# Mutating a helical minibinder against citrate lyase acyl carrier protein

The starting design was a 94-residue minibinder that sat mainly with its third and fourth helices against citrate lyase acyl carrier protein from Bacteroidota. All structures and binding effects described here were computed, and none was measured experimentally.

Target sequence: MVIKQQAQAGTFESSDMLVLVEPVSEGTGRVIELHSPVMVQFGKSIKEEINNALDEYEIKDVRLICNDKGALSATISARVETAIRRALQIQDGVLPS

Starting binder: SDRKLYKFVEKIFAKALKKAIKKEKKVTEKNLSNIFDKAQKEAEKELEKLGLLKSPKVRQILNDITEELFLIFRKALKESPKKFEKVTKVYLNV

Predicted structure:
């Protein structure tokens, strides 16, 4: 799938992650910038969660800027997916079932 | 500002969601969507009492909050009951 627009999800607040998604030229690959207070201990696992979300949507070319303020794993996964869905222009006005 | 309005609507939804969760004997992946539907309806009633539900901006904020929190709670529930409890404490502290 191809990123169509800039999008974001989350906030800069404590226990949250701000995720910014930007389109890039075909062939650029995944450009992931992660800023986290727990980078040394958890940076690898956070990047794995981000890549898993990108794999689920089959995204080859994207720029992600992630600013973590100590988010829970479920929060990280959810914010990344929400930002990806918004950038793909997947709009669901109905609660997921 | 939009930030203050977002926080206000989020607090109303969080109270409604806490109530809806407490009414369930057990929260499961199967009933989580219905729990969130009930919480959104309750939040709409509160916002209507305040005269705010007429605003398209308020309706959009409520929809965004509901969808964003549903995904967090669903992912936590899939991980474990302990993780679900943890997100409840973080997001429903009202």

On binder helix 3, Leu71, Ile72 and Lys75 surrounded Ala78 of a target helix, while Glu68 formed salt bridges with target Arg79 and Arg86. Helix 4 reached target Leu72 and Thr75, and helix 1 paired two positive side chains with target Glu13. Each mutant was built on the baseline, meaning the best design up to that point, and compared with it.

## Leu71 to Val

Binder Leu71, which lay against target Ala78 and Glu81, was shortened to Val. Computed binding fell sharply, and the mutation was dropped. The mutant had no reliable bound arrangement, so the reason is an inference: valine reaches less far and suits a helix less well.

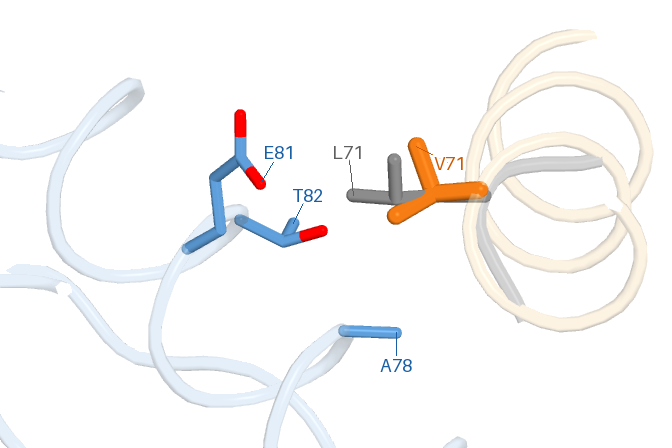
Leu71 to Val overlaid on the baseline pose, with the old side chain gray, the new one orange, and target Ala78, Glu81 and Thr82 blue. Only one of the repeated predictions is pictured each time, with dashes for its possible hydrogen bonds; only those that persist from model to model count as bonds in the text.

## Leu71 to Phe and Ile72 to Leu

Leu71 became Phe, while its neighbor Ile72, which touched target Thr75 and Ala78, became Leu. This mutant was expected to be a far weaker binder and was discarded. It could not be placed on the target with confidence. Both replacements were hydrophobic, suggesting that shape mattered, though either could have been responsible.

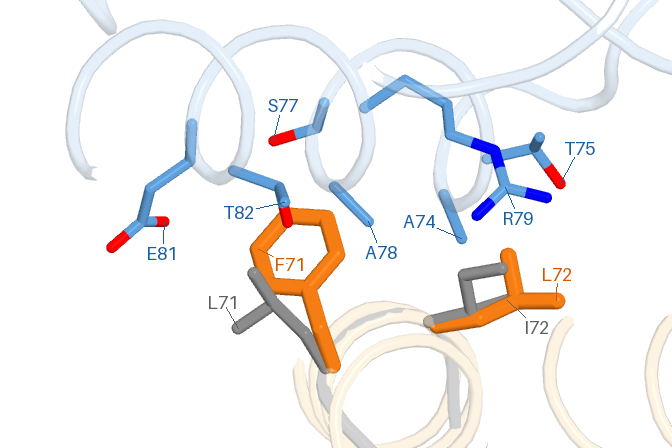
Leu71 to Phe and Ile72 to Leu overlaid on the baseline pose, near target Thr75, Ala78 and Glu81.

## Glu79 to Lys

Glu79 on binder helix 3 only grazed target Ser73 and Ala74 before it was changed to Lys. Predicted binding stayed about the same, so the baseline stood. The lysine formed a salt bridge with target Glu49 and a hydrogen bond with target Ser73. However, the binder shifted and its Phe70 lost target Pro96, which may have offset the gains.

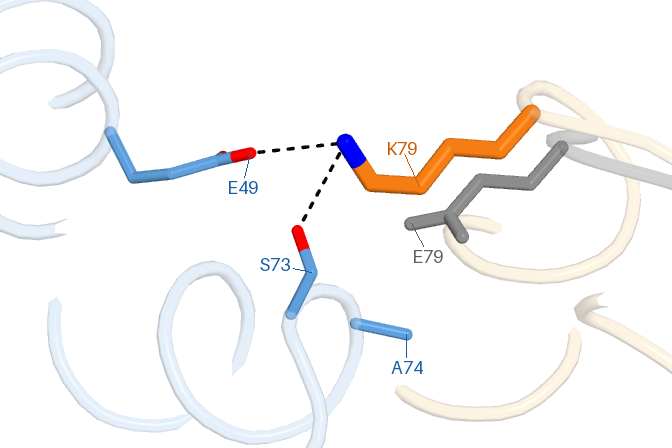
Glu79 to Lys with target Glu49, Ser73 and Ala74.

## Arg3 to Ile and Lys75 to Thr

Binder Arg3, paired with target Glu13, became Ile, and Lys75 became Thr. That lysine had run along target Ala74, Ser77 and Ala78, with a hydrogen bond to Ser77 and a salt bridge to Glu81. The pair was predicted to weaken binding greatly and was not kept. No dependable complex emerged. Threonine probably could not replace lysine's long stem and charged tip, but that mutation was not tested alone.

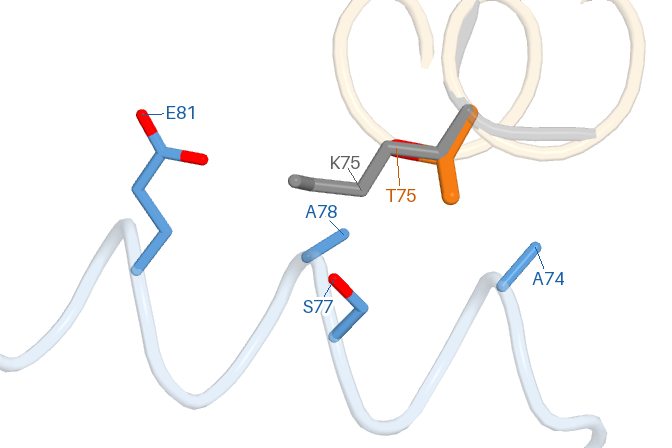
Lys75 to Thr overlaid on the baseline pose, with target Ala74, Ser77, Ala78 and Glu81.

## Lys83 to Met

On binder helix 4, Lys83 had no lasting contact with the target and was replaced by Met. Computed binding went up greatly, and this mutant became the baseline. Met83 settled against target Leu72 and Ala74. A flexible, uncharged side chain likely covered this hydrophobic patch more readily than lysine, whose tip prefers water.

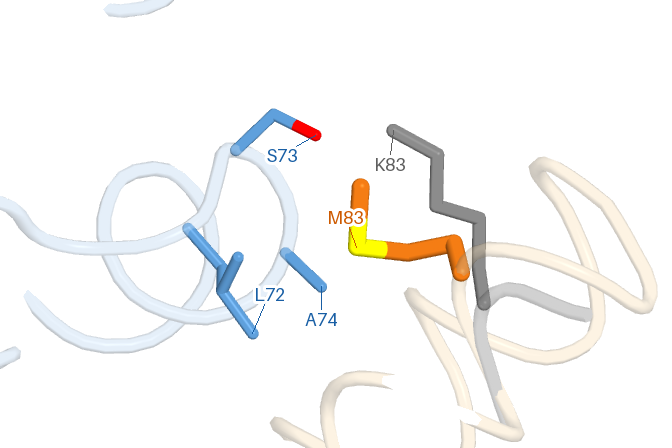
Lys83 to Met with target Leu72, Ser73 and Ala74.

## Ile72 to Gln

Binder Ile72, resting on target Thr75 and Ala78, was changed to Gln. The mutation was expected to hurt badly, so Ile stayed. The binding position became uncertain. Plausibly, a polar amide was costly to bury against the methyl groups of those target residues.

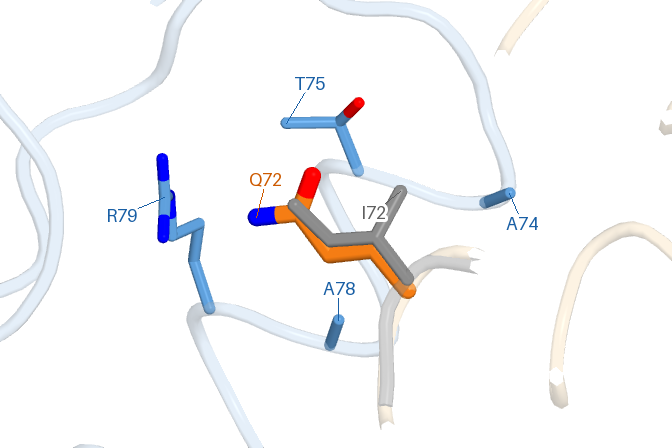
Ile72 to Gln overlaid on the baseline pose, with target Ala74, Thr75, Ala78 and Arg79.

## Tyr91 to Trp

Tyr91 on binder helix 4, hydrogen-bonded to target Thr75, was enlarged to Trp. The mutant was predicted to bind about as tightly as the baseline and was not adopted. Trp kept the hydrogen bond and reached target Asp16, while binder Phe70 lost target Leu95. The larger ring apparently fitted without offering a net gain.

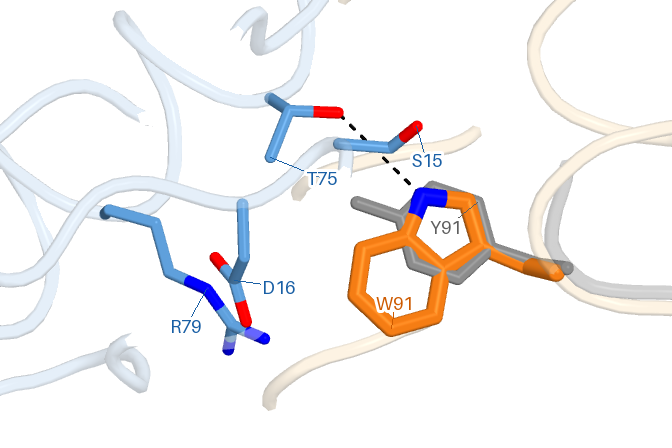
Tyr91 to Trp with target Ser15, Asp16, Thr75 and Arg79.

## Ser33 to Lys and Glu79 to Asp

Ser33 on binder helix 2, just brushing target Leu95, became Lys. Glu79, which in this baseline hydrogen-bonded to target Ser73, became Asp. Computed binding went down, and neither mutation was kept. Lys33 leaned on target Leu95, but Asp79 hardly reached target Ser73, and binder Glu68 lost its salt bridge to target Arg79. The lost polar contacts may have outweighed the added packing.

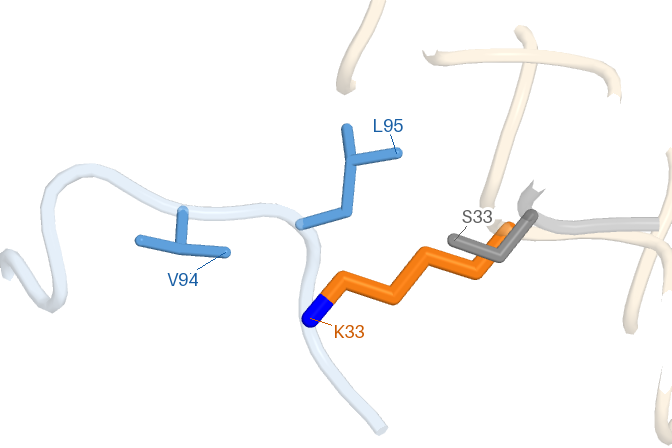
Ser33 to Lys with target Val94 and Leu95.

## Thr66 to Ser and Met83 to Glu

Thr66 on binder helix 3, in faint contact with target Leu95, became Ser, and Met83, covering target Leu72 and Ala74, became Glu. Predicted to bind more weakly, the mutant was set aside. Glu83 hydrogen-bonded to the target backbone at Ser73 and Ala74 but no longer covered Leu72. Ser66 had no stable contact, and binder Phe70 lost target Leu95. Reduced hydrophobic packing at either site could explain the result.

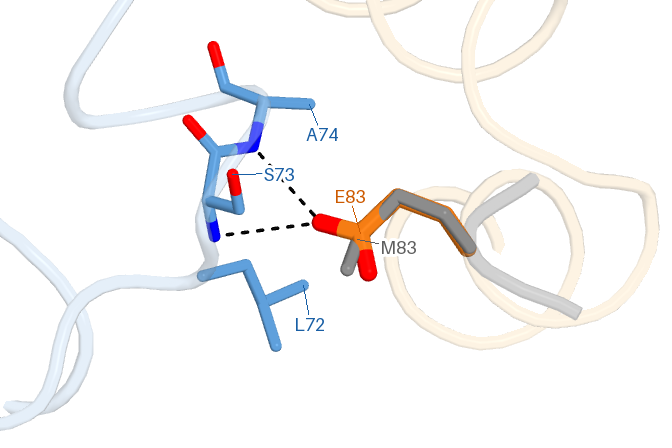
Met83 to Glu with target Leu72, Ser73 and Ala74.

## Glu79 to Met and Tyr91 to His

Binder Glu79 and Tyr91, hydrogen-bonded to target Ser73 and Thr75 respectively, became Met and His. Together they were predicted to strengthen binding, and both joined Met83 in the baseline. Met79 lay across target Ser73 and Ala74. His91 kept the hydrogen bond while also nestling against target Thr75, and binder Val90 reached target Leu72. Fuller coverage of this end of the target helix probably helped, though each mutation's share was unknown.

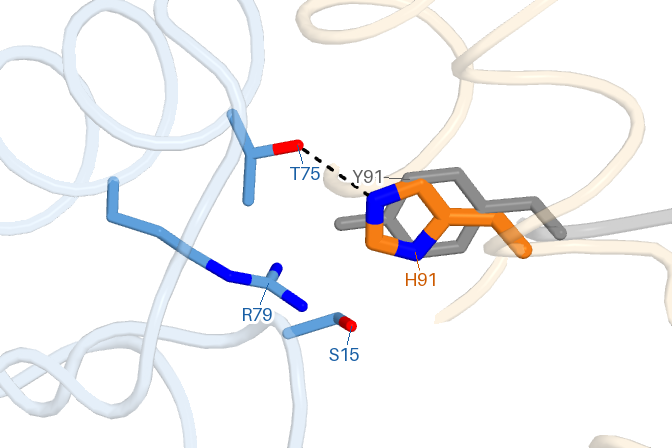
Tyr91 to His with target Ser15, Thr75 and Arg79.

## Ser33 to Lys and Val87 to Ala

Binder Ser33, near target Leu95, again became Lys, this time with Val87 to Ala on helix 4. The valine had skimmed target Leu72, Ala74 and Thr75. Computed binding hardly moved, and the baseline was retained. Lys33 found no lasting partner and Ala87 only grazed target Leu72, while binder Leu71 and Arg74 picked up target Pro96. Both mutated positions seemed peripheral.

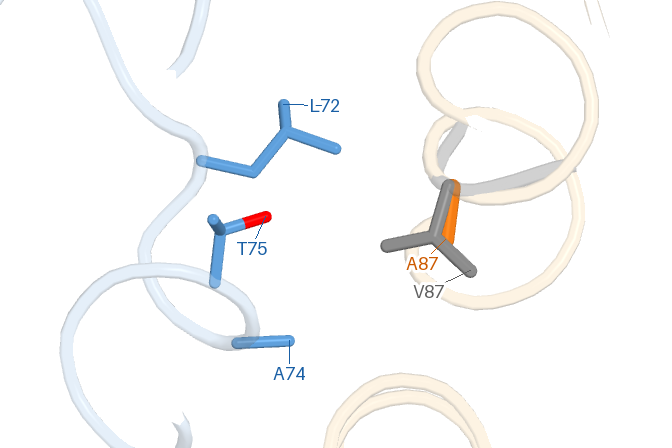
Val87 to Ala with target Leu72, Ala74 and Thr75.

## Lys82 to Glu

Lys82 on binder helix 4, which had no regular target partner, was switched to Glu. The mutation was expected to make little difference and was left out. Glu82 also stayed clear of the target, which likely explains the tolerance. Contacts appeared elsewhere with target Arg86 and Pro96, without a predicted benefit.

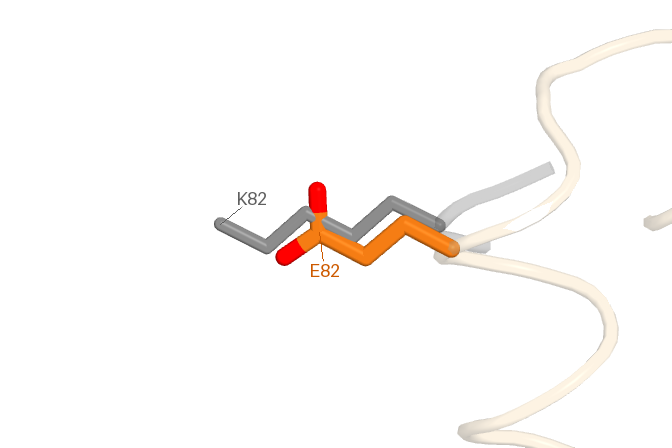
Lys82 to Glu, with no target residue close enough to draw.

## Leu71 to Met

Binder Leu71, still against target Ala78 and Glu81, was replaced by Met. This mutant was predicted to bind more tightly and became the baseline. Met71 kept both contacts and added target Pro96. Nearby, binder Asn63 met target Val94, Glu67 formed a salt bridge with target Arg86, and Glu68 pressed against the same arginine. Methionine's unbranched, flexible chain may have fitted where short valine and, possibly, rigid phenylalanine had not.

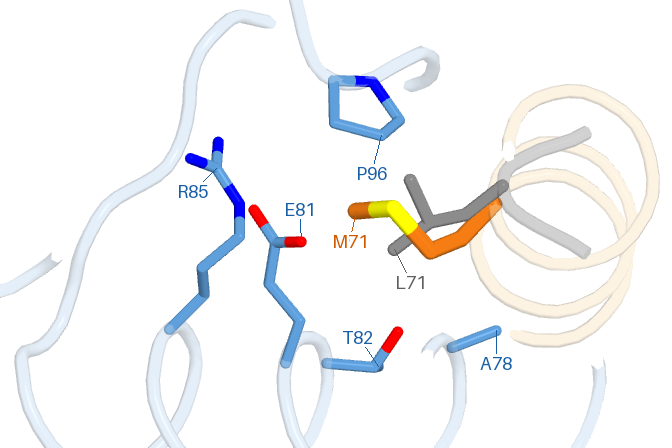
Leu71 to Met with target Ala78, Glu81, Thr82, Arg85 and Pro96.

## Lys89 to Glu

Lys89 on binder helix 4 made no persistent target contact and was changed to Glu. Predicted binding was essentially unchanged, so Lys remained. The glutamate did not engage the target either, suggesting that charge mattered little here.

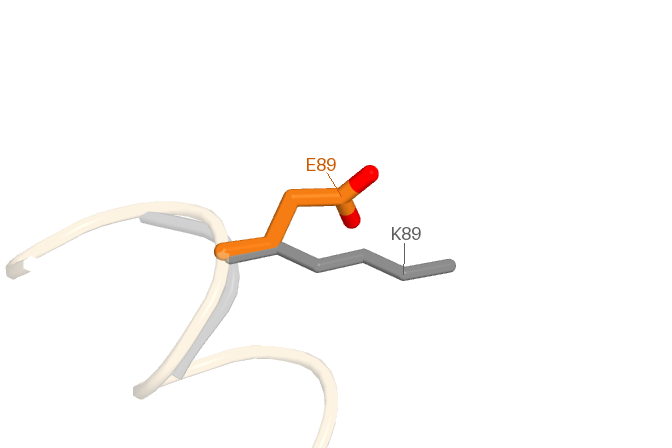
Lys89 to Glu, with no target residue near enough to show.

## Asp37 to Glu

Asp37 on binder helix 2, at the edge of target Leu95, was lengthened to Glu. Computed binding held level, and the baseline stayed. The contact remained marginal, presumably because a longer acid had little more to offer a leucine.

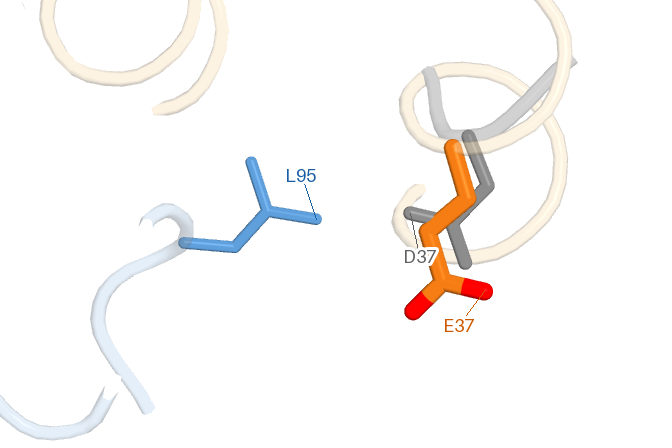
Asp37 to Glu with target Leu95.

## Glu67 to Asp

Glu67 on binder helix 3, which paired with target Arg86 and touched target Pro96, was shortened to Asp. The mutation was expected to hurt and was rejected. Asp67 lost both contacts and sat near the like charge of target Asp92. Binder Phe36, Asn63 and Thr66 also lost their packing on the target's Val94 and Leu95 stretch. Glutamate's extra methylene probably placed the charge where it was useful.

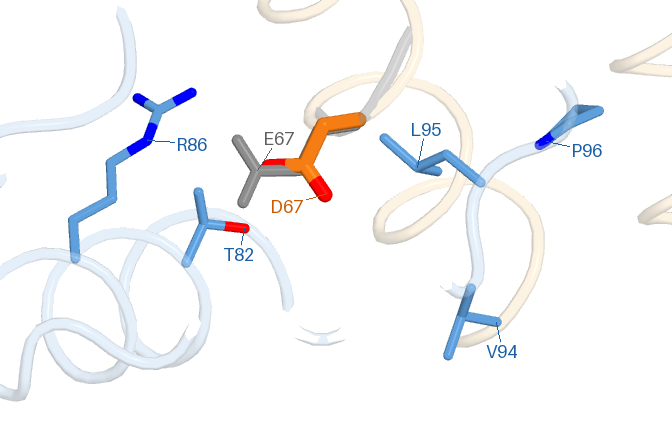
Glu67 to Asp with target Thr82, Arg86, Val94, Leu95 and Pro96.

## Lys7 to Arg and Glu68 to Leu

Lys7 on binder helix 1, paired with target Glu13, became Arg, and Glu68, bridging target Arg79 and Arg86, became Leu. The result was expected to be a much weaker binder and was not carried forward. Arg7 preserved its salt bridge, whereas Leu68 lost both of its own and rested on target Thr82. A new bridge from binder Asp64 to target Arg86 did not compensate. The missing acid was the likelier cause, although this mutant did not isolate it.

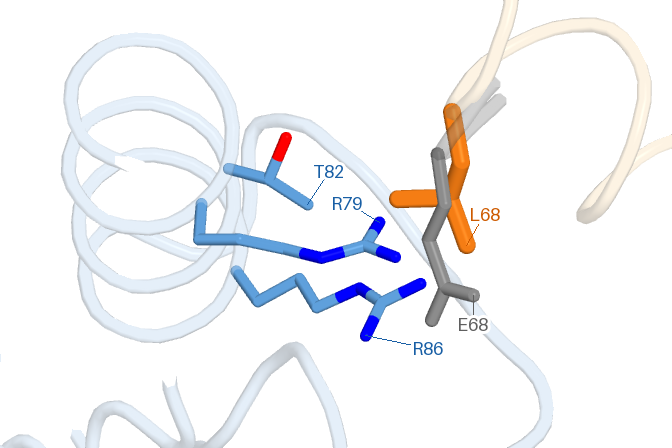
Glu68 to Leu with target Arg79, Thr82 and Arg86.

## Arg3 to Lys and Lys7 to Glu

Binder Arg3, by now without a steady partner, became Lys, and Lys7, still paired with target Glu13, became Glu. Computed binding was about equal to that of the baseline, which was kept. Glu7 now faced a like charge, while binder Asp64 gained a backbone hydrogen bond with target Arg86 and Val90 touched target Ser15. Either the original salt bridge contributed little or these gains masked its loss.

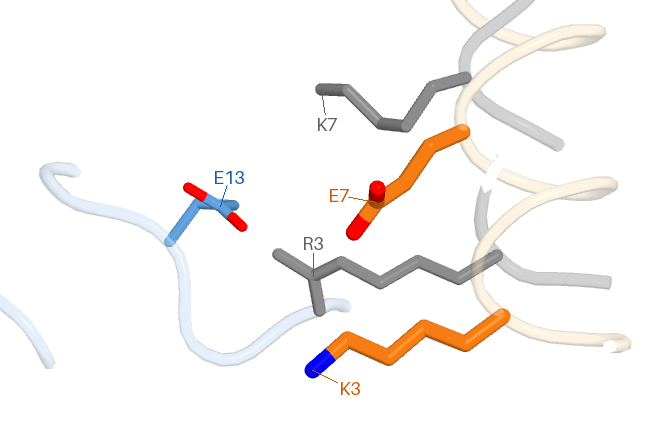
Lys7 to Glu and Arg3 to Lys with target Glu13.

## Glu68 to Pro

Binder Glu68, the partner of target Arg79 and Arg86, was replaced by Pro. Computed binding dropped steeply, and Glu was retained. Proline scarcely reached either arginine, binder Glu67 lost its salt bridge, and Asn63 and Thr66 let go of target Val94. As with Leu, the loss of charge probably mattered, and proline may also have distorted the helix.

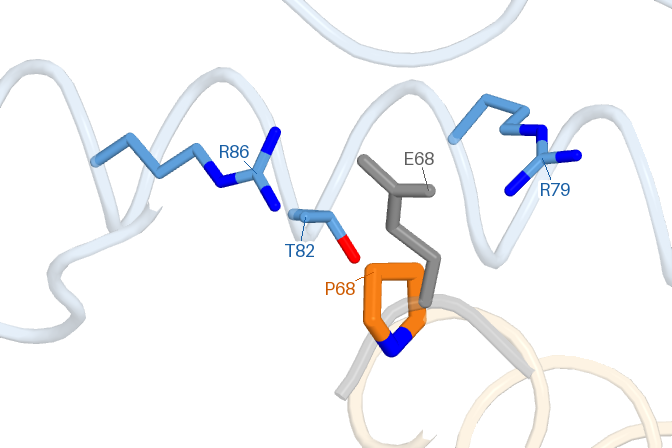
Glu68 to Pro with target Arg79, Thr82 and Arg86.

## The resulting design

The best design combined Leu71 to Met, Glu79 to Met, Lys83 to Met and Tyr91 to His. It was predicted to bind far more tightly than the starting design, through a confidently modelled interface.

Final binder: SDRKLYKFVEKIFAKALKKAIKKEKKVTEKNLSNIFDKAQKEAEKELEKLGLLKSPKVRQILNDITEELFMIFRKALKMSPKMFEKVTKVHLNV

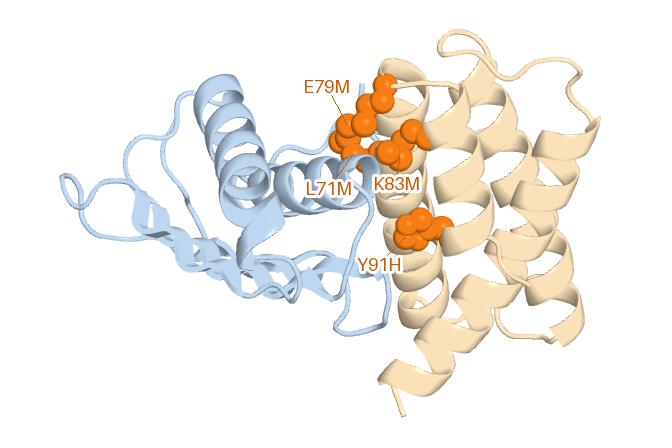
The final complex, with the target pale blue, the binder pale orange, and side chains that differ from the start as orange spheres.

## What this target wants from a binder

The predictions favored closely fitted hydrophobic side chains around target Ala78, with Met at binder position 71 and Ile at 72. Beside them, Lys75 supplied both packing and a salt bridge to target Glu81. They also favored covering target Leu72 and Ala74, where Met83 gave the largest predicted gain. Met79 and His91, favored as a pair, extended that coverage to target Ser73 and Thr75.

Opposite target Arg79 and Arg86, the predictions favored glutamate at binder positions 67 and 68. Binder Phe36, Asn63, Thr66, Phe70 and Arg74 held the target's tail from Val94 to Ser97, though their individual importance was not established.

By these predictions, the changes to avoid were Val at binder position 71, a polar Gln at 72, a shorter acid at 67 and loss of the acid at 68. Thr75 and Glu83 in the binder were also suspect, but appeared only in double mutants. Charge reversals away from the core, at binder positions 82 and 89 and, in a double mutant, 7, left computed binding about where it was.